Target, a HicB family antitoxin from Bacillus: MKKAFSLRLPEELHKGASVKASNDGLSLQSYIQSLIEKDLNITVAPRVIPLIDKIRHACKTKKLKDRFTTKDIQDWIRKNKIINDQSGEEYSNASVQSLLSNSSYDNKDKNKNLNKKVLNRKLNSENVYEYWF

Starting antibody Fv: VH: DVQLQESGPSLVKPSQTLSLTCSVTGDSVSSDQWSWIRKFPGNRLEYMGFVNFKGETEYNPSLKSRISITRDTSKNQYYLDLNSVTTEDTATYYCANSSLYYWGQGTLVTVSA VL: DIVLTQSPATLSVTPGNSVSLSCRASQSVEFEVHWYQQKSHESPRLLIKYAFVRLSGIPSRFSGSGSGTDFTLSINSVETEDFGMYFCQQGFTVIDTFGGGTKLEIK

Folding the sequences together gives this model.
Amino acid sequence: MKKAFSLRLPEELHKGASVKASNDGLSLQSYIQSLIEKDLNITVAPRVIPLIDKIRHACKTKKLKDRFTTKDIQDWIRKNKIINDQSGEEYSNASVQSLLSNSSYDNKDKNKNLNKKVLNRKLNSENVYEYWF
Amino acid sequence: DVQLQESGPSLVKPSQTLSLTCSVTGDSVSSDQWSWIRKFPGNRLEYMGFVNFKGETEYNPSLKSRISITRDTSKNQYYLDLNSVTTEDTATYYCANSSLYYWGQGTLVTVSA
Amino acid sequence: DIVLTQSPATLSVTPGNSVSLSCRASQSVEFEVHWYQQKSHESPRLLIKYAFVRLSGIPSRFSGSGSGTDFTLSINSVETEDFGMYFCQQGFTVIDTFGGGTKLEIK
Repeated sequence: MKKAFSLRLPEELHKGASVKASNDGLSLQSYIQSLIEKDLNITVAPRVIPLIDKIRHACKTKKLKDRFTTKDIQDWIRKNKIINDQSGEEYSNASVQSLLSNSSYDNKDKNKNLNKKVLNRKLNSENVYEYWF
Repeated sequence: DVQLQESGPSLVKPSQTLSLTCSVTGDSVSSDQWSWIRKFPGNRLEYMGFVNFKGETEYNPSLKSRISITRDTSKNQYYLDLNSVTTEDTATYYCANSSLYYWGQGTLVTVSA
Repeated sequence: DIVLTQSPATLSVTPGNSVSLSCRASQSVEFEVHWYQQKSHESPRLLIKYAFVRLSGIPSRFSGSGSGTDFTLSINSVETEDFGMYFCQQGFTVIDTFGGGTKLEIK
């Protein structure tokens, strides 16, 4: 069970920590937690790395197409044993579809989608969405 | 499940070309990225390069003037050619998939006069 | 080029004790460190992806931690089957690199 609290930091520390966390592929919360763990010499449960960040890195290293479909990602997950950090199991096909759609700049769904928008998308000639960063 | 198997000569003379084949079953060579890795005596691993799903290649800069990785989608195989070998190229050579999860059994190649 | 430095080179341990293996990157690789075990006459076996994600079938005594430049593989209560070589590997750049390995041997 996690306990919540509010943390206010001087602007310079907040920006520096946010940049460092982003460079490490972590949320700010996870980054701060890792510093506390290191200082206290404690090991806790593994962090969550967002699937969208795993996809971004795979594209950068040419392990995934720069323009990809949902099927391309589902196939990549299965072939490469990409594990959902929270469940310890593979990502479901439905969760992949939802992630890609909800992370797209042009998603105007009124269902209060809070995902960070990082993907462009366009229907191809087969009426299937292609996505890219 | 995906299976990989290396094949090729176990002995190569200096200055010759080392040529290896990786046979893939359980997946299509055209649908993933496929790698070559080698392990030197003394247990040092070196990532050599890959061929991806588009047939594009990337090579370790230390090898780029001597290495070629190609594939044959009709045979479901991919290949390593390493030119101008020296005794320092003696190693166990592995093929592997993009995540380095599926590995071949490895084949020892000795470069000796 | 990103250099991964593993330490110690050799770690002698009595079964039942716990150990930690270090992997340090010369520059940030974010979460793109992966850990492998290689026993004599076997191919490398992937244990941990993305610094801390244990693959299915890997015993829970193995765990990973770290991010950026400092990474650790921990083995709680080492068993006799755990002896062998351990390698870290970074996947942050187009061409992967491996650490020099740590040999885990019986004391």

Heavy-chain residues are prefixed H:, light-chain residues L:, and target residues are bare, with numbering sequential along each chain. The structures and binding effects here were computed, not observed.

The site was rich in lysine. The light chain covered a helical stretch at D53, K54 and H57, along with the loop residues P46, R47, I49, I82, I83 and D85. The heavy chain met the loop from K62 to K65 and the segment from K79 to K81. Each design was built on the best so far, the incumbent, and compared with it.

The first design combined L:Y50I and L:F52Y in CDR-L2. L:Y50 had rested against I49, K54 and I82, and L:F52 against P46, R47, I49 and D85. The predicted verdict was strongly destabilizing for binding. No reliable complex emerged. Losing one ring and adding a hydroxyl to the other may have spoiled the fit around I49, but the two effects could not be separated.

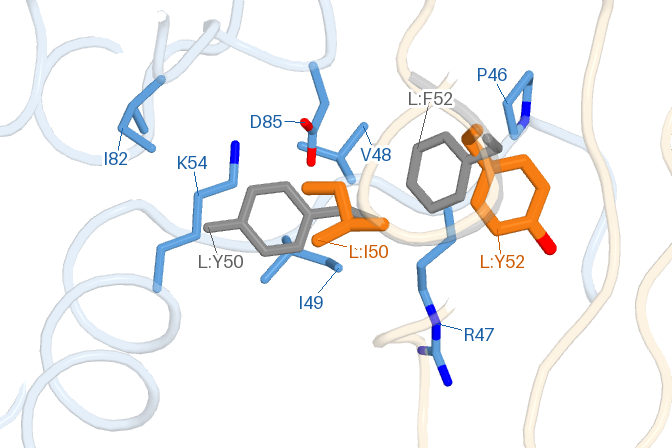
L:Y50I and L:F52Y near P46, R47, I49, K54, I82 and D85, with old side chains gray, new ones orange and target residues blue. Each close-up shows one of several predicted models, with close polar atoms joined by dashes; the description keeps to bonds found in a majority of the models.

Next came L:G91P, at a CDR-L3 glycine that only grazed T61 and K63. The computed call was a sharp reduction in binding, and the antibody could not be placed with confidence. With so little direct contact to lose, the likelier cause was proline restricting the backbone or crowding the loop.

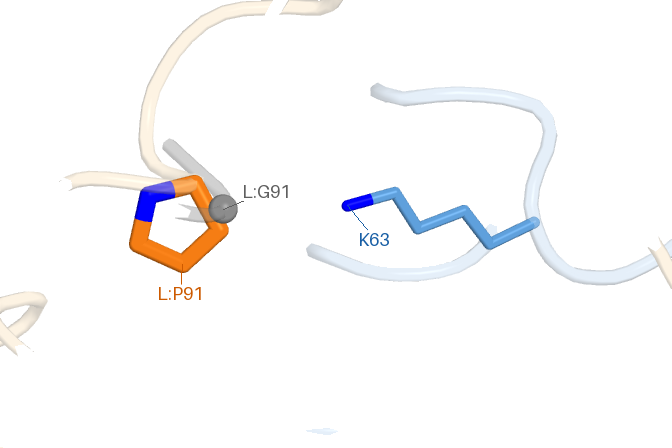
L:G91P with the target's K63.

L:F31D replaced a CDR-L1 ring that lay against I49, D53 and H57. For this variant the predicted strength of binding shrank, and its placement was uncertain. Aspartate offers little nonpolar surface, and it would probably have brought a negative charge close to D53.

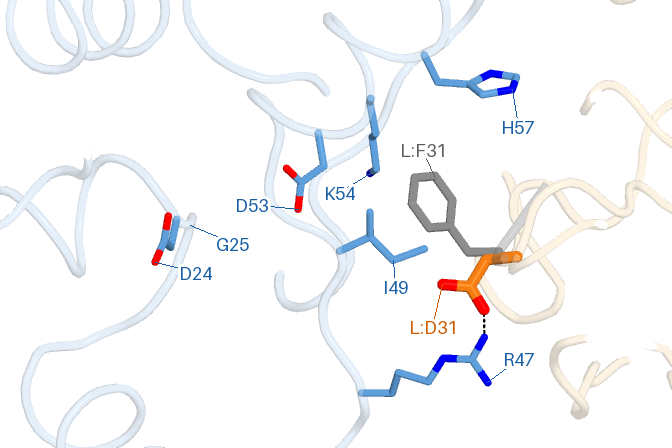
L:F31D among R47, I49, D53, K54 and H57.

L:F31K put a positive charge in place of the same ring, beside I49, D53 and H57. It rendered the modelled binder far less sticky toward the target, with no dependable binding geometry. Lysine might in principle have paired with D53, but the failure of both charges suggested that the ring's packing mattered more.

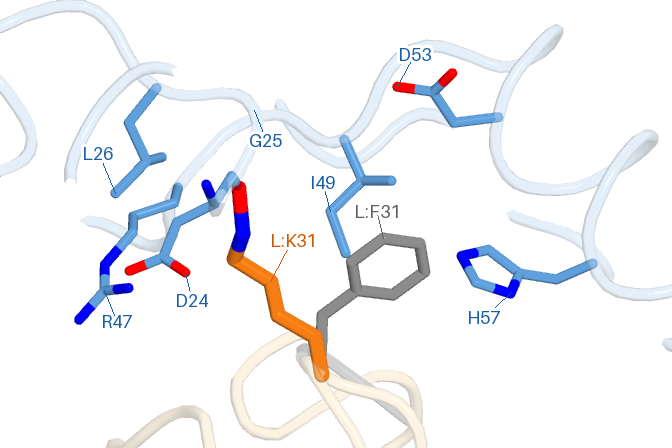
L:F31K among D24, R47, I49, D53 and H57.

The following design carried H:F50S, H:F53Q, H:S99E and L:E30F. In CDR-H2, H:F50 had leaned on K62 and H:F53 on L64 and K65. H:S99 in CDR-H3 had hydrogen-bonded to N80, and L:E30 in CDR-L1 to H57. With these mutations the predicted interaction was severely undermined, and no trustworthy arrangement was found. Stripping the rings from the lysine loop was a plausible cause, though no single mutation could be blamed.

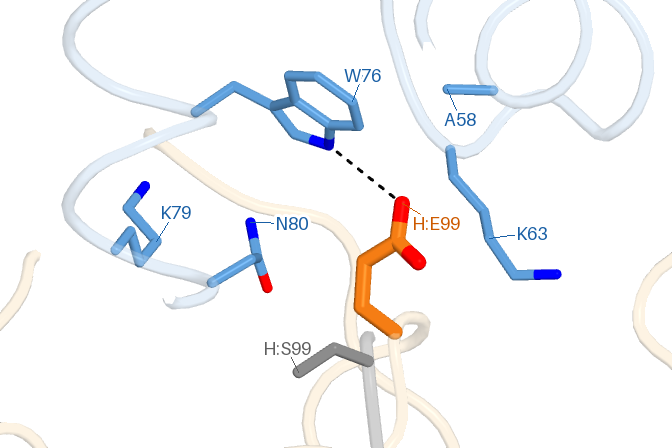
H:S99E near A58, K63, W76, K79 and N80.

L:F31M exchanged the ring that touched I49, D53 and H57 for a flexible, uncharged side chain. It greatly impaired predicted binding and left the complex poorly defined. Hydrophobicity alone was apparently insufficient, which pointed to the flat, rigid shape of phenylalanine.

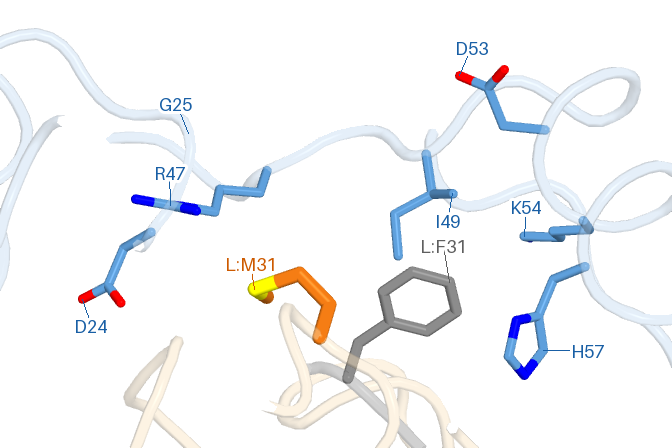
L:F31M among R47, I49, D53, K54 and H57.

Another design grouped H:S31Y, H:Y102D, L:E30L and L:V94Q. The first three residues had hydrogen-bonded to K79, K81 and H57 respectively, while L:V94 in CDR-L3 just brushed K60 and T61. The computed verdict was heavily destabilizing, with no credible docking. Several polar contacts had been put at risk together, so their individual costs stayed unknown.

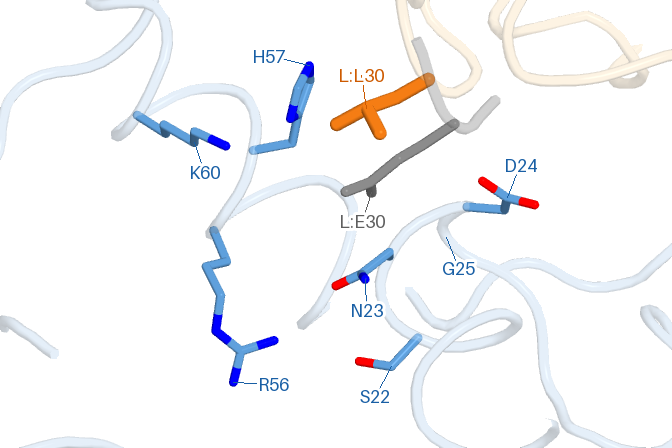
L:E30L near N23, D24, R56, H57 and K60.

L:E30D shortened the acid that hydrogen-bonded to H57. The predicted call was essentially no change in binding. The aspartate kept that bond and formed a salt bridge with R47. Elsewhere, H:D27 settled against K79 and H:N97 bonded to its backbone. Either acid seemed able to serve H57, but the added contacts brought no clear gain, and the mutation was not kept.

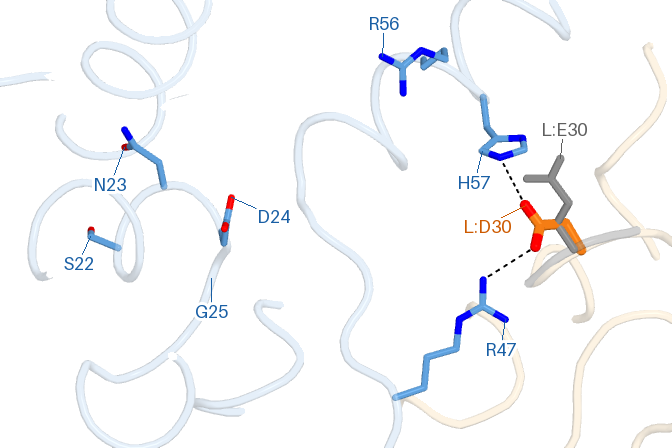
L:E30D near N23, D24, R47 and H57.

L:F31R returned to the phenylalanine lying against I49, D53 and H57. The expected strength of binding shrank drastically, and the model gave no firm placement. Arginine has a flat end, but it is charged and sits on a long flexible stalk. Taken with aspartate, lysine and methionine, it suggested that this spot needed an aromatic ring.

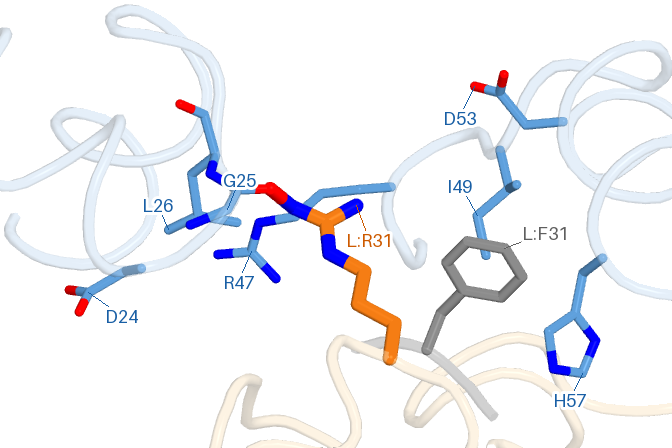
L:F31R among D24, R47, I49, D53 and H57.

H:N52Q and L:G91L enlarged two residues with only marginal contact, the first with K62 and the second with T61 and K63. The pair made the binder much less sticky in the prediction, and no convincing complex formed. Since proline had also failed at L:G91, there may have been little room for a side chain there, although H:N52Q could have contributed.

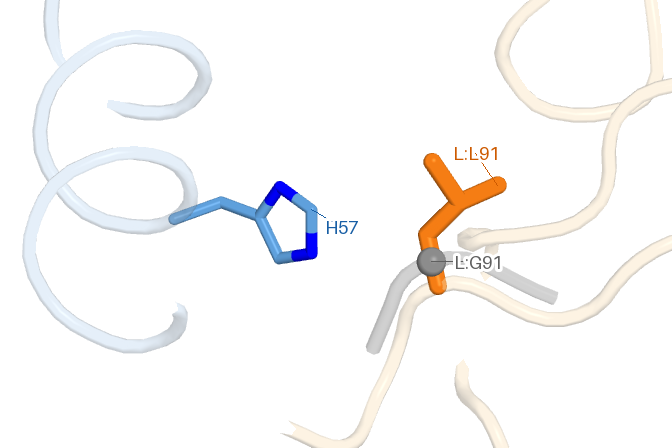
L:G91L with the target's H57.

H:F53Y was then paired with L:E32N. The phenylalanine had covered L64 and K65, and the CDR-L1 glutamate had lain against H57. Owing to these mutations, the modelled interaction was undermined. The tyrosine kept K65 but lost L64, while the asparagine stayed against H57 and added a hydrogen bond to it. L:E30 picked up G25, and L:Y50 lost I82. The lost nonpolar contacts, or the removal of an acid facing a basic surface, may have outweighed the new bond.

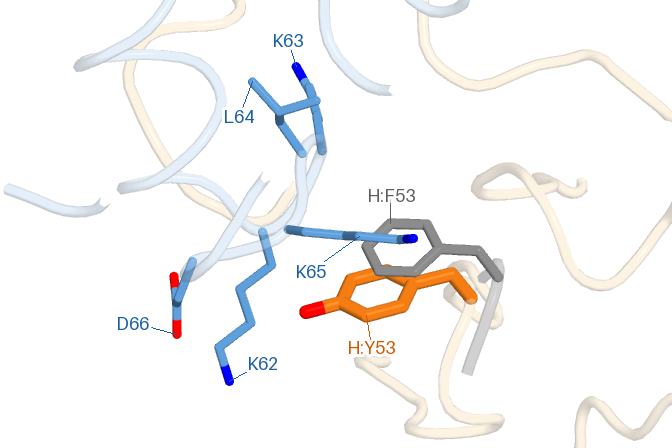
H:F53Y beside K62, K63, L64 and K65.

H:F53Y appeared again with L:V94I, altering the ring over L64 and K65 and the valine at the fringe of K60 and T61. The combination did not appreciably move predicted binding and was dropped. The tyrosine again gave up L64, while the isoleucine reached T61 and K62, and L:V53 touched D85. A gain may have offset a loss. The comparison cast some suspicion on L:E32N in the previous design, without isolating it.

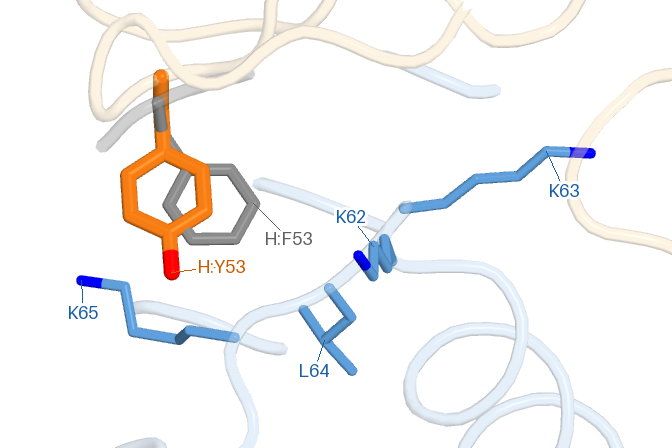
H:F53Y alongside the loop from K62 to K65.

H:S31G removed a CDR-H1 side chain from a residue that bonded to K79 through both hydroxyl and backbone. The predicted verdict was neutral for binding. Glycine retained the backbone bond, so the hydroxyl appeared dispensable, perhaps because H:D27 already paired with K79. The starting design remained the incumbent.

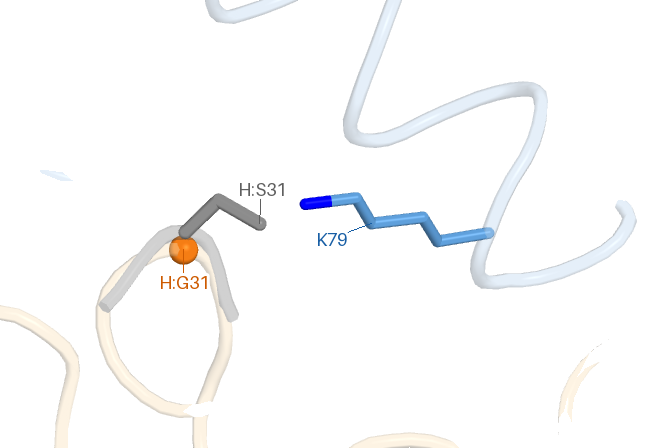
H:S31G with the target's K79.

The next design joined H:S98N to L:V94L. The CDR-H3 serine had hydrogen-bonded to N80, and the valine had skimmed K60 and T61. The computed call was enhanced binding, and this became the incumbent. The asparagine lay against K63 and N80 and bonded to the K63 backbone, while the leucine fitted against T61 and K62. H:N52 gained a bond to the K62 backbone, L:E32 one to H57, and H:D27 closed on K79. Against that, H:S31 lost its backbone bond to K79, and packing was lost between H:E58 and K62 and between L:F92 and H57. A closer grip on T61 to K63 probably helped, though neither mutation could claim the credit alone.

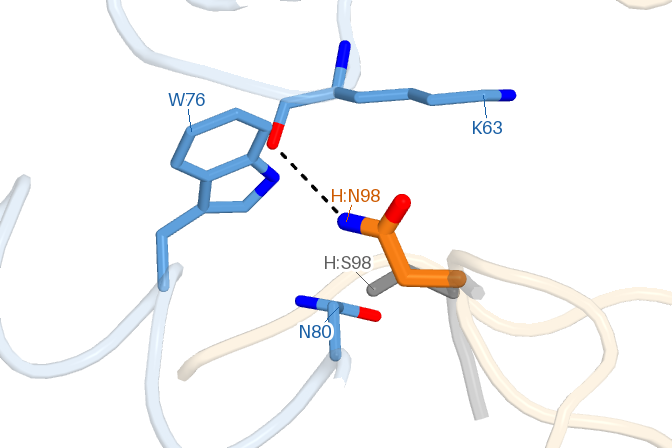
H:S98N near K63, W76 and N80.

Onto that went H:N98A, H:S99E, L:V33L and L:V53S. H:N98 had engaged K63 and N80, H:S99 had bonded to N80, L:V33 had no lasting target contact, and L:V53 in CDR-L2 had rested on I83. The predicted strength of binding grew, and all four were carried forward. The alanine still touched K63. The glutamate stretched along K63, W76 and N80 and hydrogen-bonded to W76, the new serine bonded to D85, and L:L33 stayed out of contact.

Around them, H:D32 formed a salt bridge with K79, and H:Q33 and H:Y102 bonded to the backbones of T61 and K79 respectively. H:D27 and H:S31 loosened on K79, and L:Y50 left I49. A long acid plausibly suited this basic surface, with alanine making room beside it, but no variant tested that. H:S99E had also been part of a failed design, so its context evidently mattered.

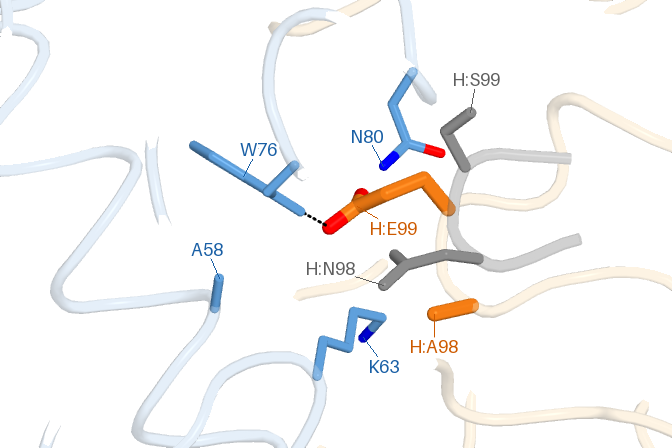
H:N98A and H:S99E near A58, K63, W76 and N80.

H:N52A trimmed a CDR-H2 residue that by then only glanced off K62. It rendered the modelled binder stickier toward the target and gave a new incumbent. The alanine hardly met K62 either, and the gains lay elsewhere: H:S31 recovered its backbone bond to K79, L:S28 bonded to the N23 backbone, and L:S67 reached L26. The local contacts did not explain the result, although a smaller residue may have let the Fv seat differently.

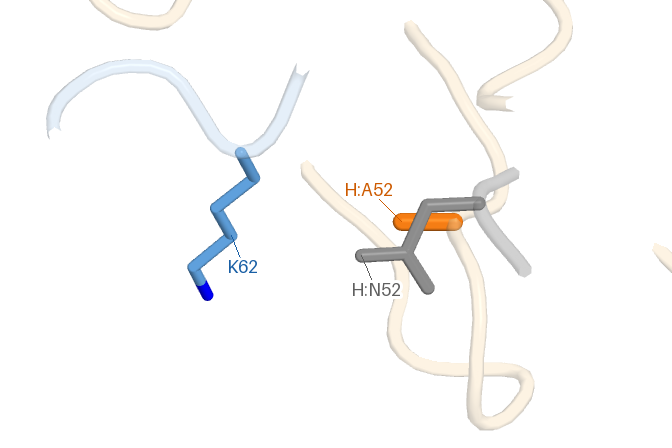
H:N52A with the target's K62.

L:Y50T replaced the ring that now lay against K54 and I82. With this mutation the predicted interaction was badly undermined. The threonine touched I49 but reached neither former partner. L:F31 also lost D53, and a new contact between H:V2 and K79 did not compensate. As may have happened with isoleucine earlier, a short branched side chain seemed unable to span the surface that tyrosine covered.

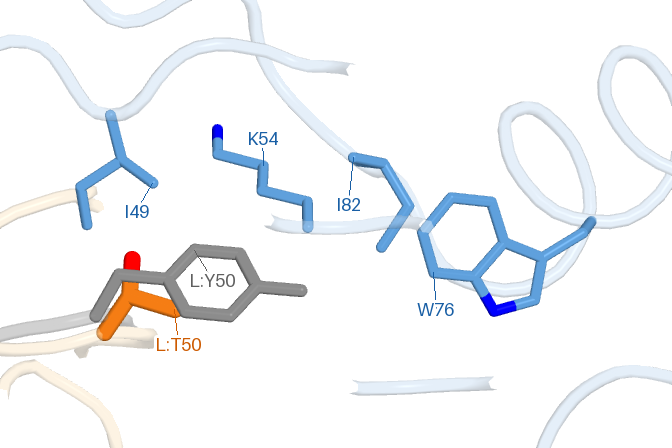
L:Y50T near I49, K54, W76 and I82.

The best design overall was therefore the one completed by H:N52A. It also carried H:S98A, H:S99E, L:V33L, L:V53S and L:V94L relative to the start, and was predicted to bind far better, with a confidently modelled interface.

Its sequence: VH: DVQLQESGPSLVKPSQTLSLTCSVTGDSVSSDQWSWIRKFPGNRLEYMGFVAFKGETEYNPSLKSRISITRDTSKNQYYLDLNSVTTEDTATYYCANAELYYWGQGTLVTVSA VL: DIVLTQSPATLSVTPGNSVSLSCRASQSVEFELHWYQQKSHESPRLLIKYAFSRLSGIPSRFSGSGSGTDFTLSINSVETEDFGMYFCQQGFTLIDTFGGGTKLEIK

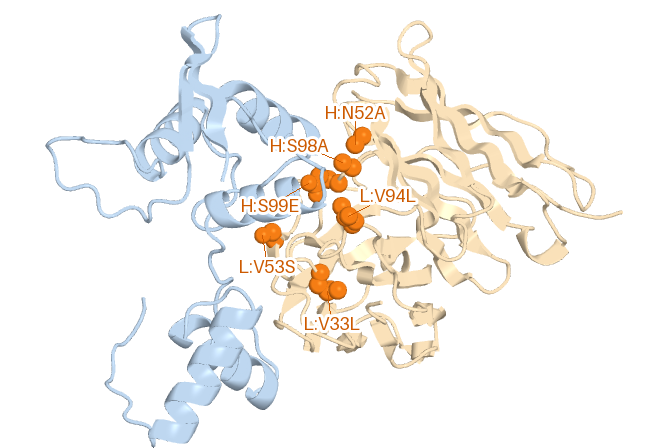
The final complex, with the target pale blue, the binder pale orange and side chains that differ from the start as orange spheres.

What the predictions favored most clearly was a pair of light-chain aromatics: phenylalanine at L:31 against I49, D53, K54 and H57, and tyrosine at L:50 against K54 and I82. The rings of L:F52, over P46 to I49, and of H:F50 and H:F53, along the loop from K62 to K65, also stayed in the best design, though they were never tested singly.

Around those rings, the favored design met lysines with acids: H:D27 and H:D32 at K79, H:E58 at K62, and L:D70 at K38. Either acid served at L:30 beside H57, and H:31 needed no side chain. Alanine at H:52 helped on its own. Alanine at H:98, glutamate at H:99 toward W76, serine at L:53 toward D85 and leucine at L:94 against T61 and K62 were supported only in combination. The predictions argued against charged or flexible replacements for L:F31, short branched residues at L:50, and proline, or probably anything bulky, in place of L:G91.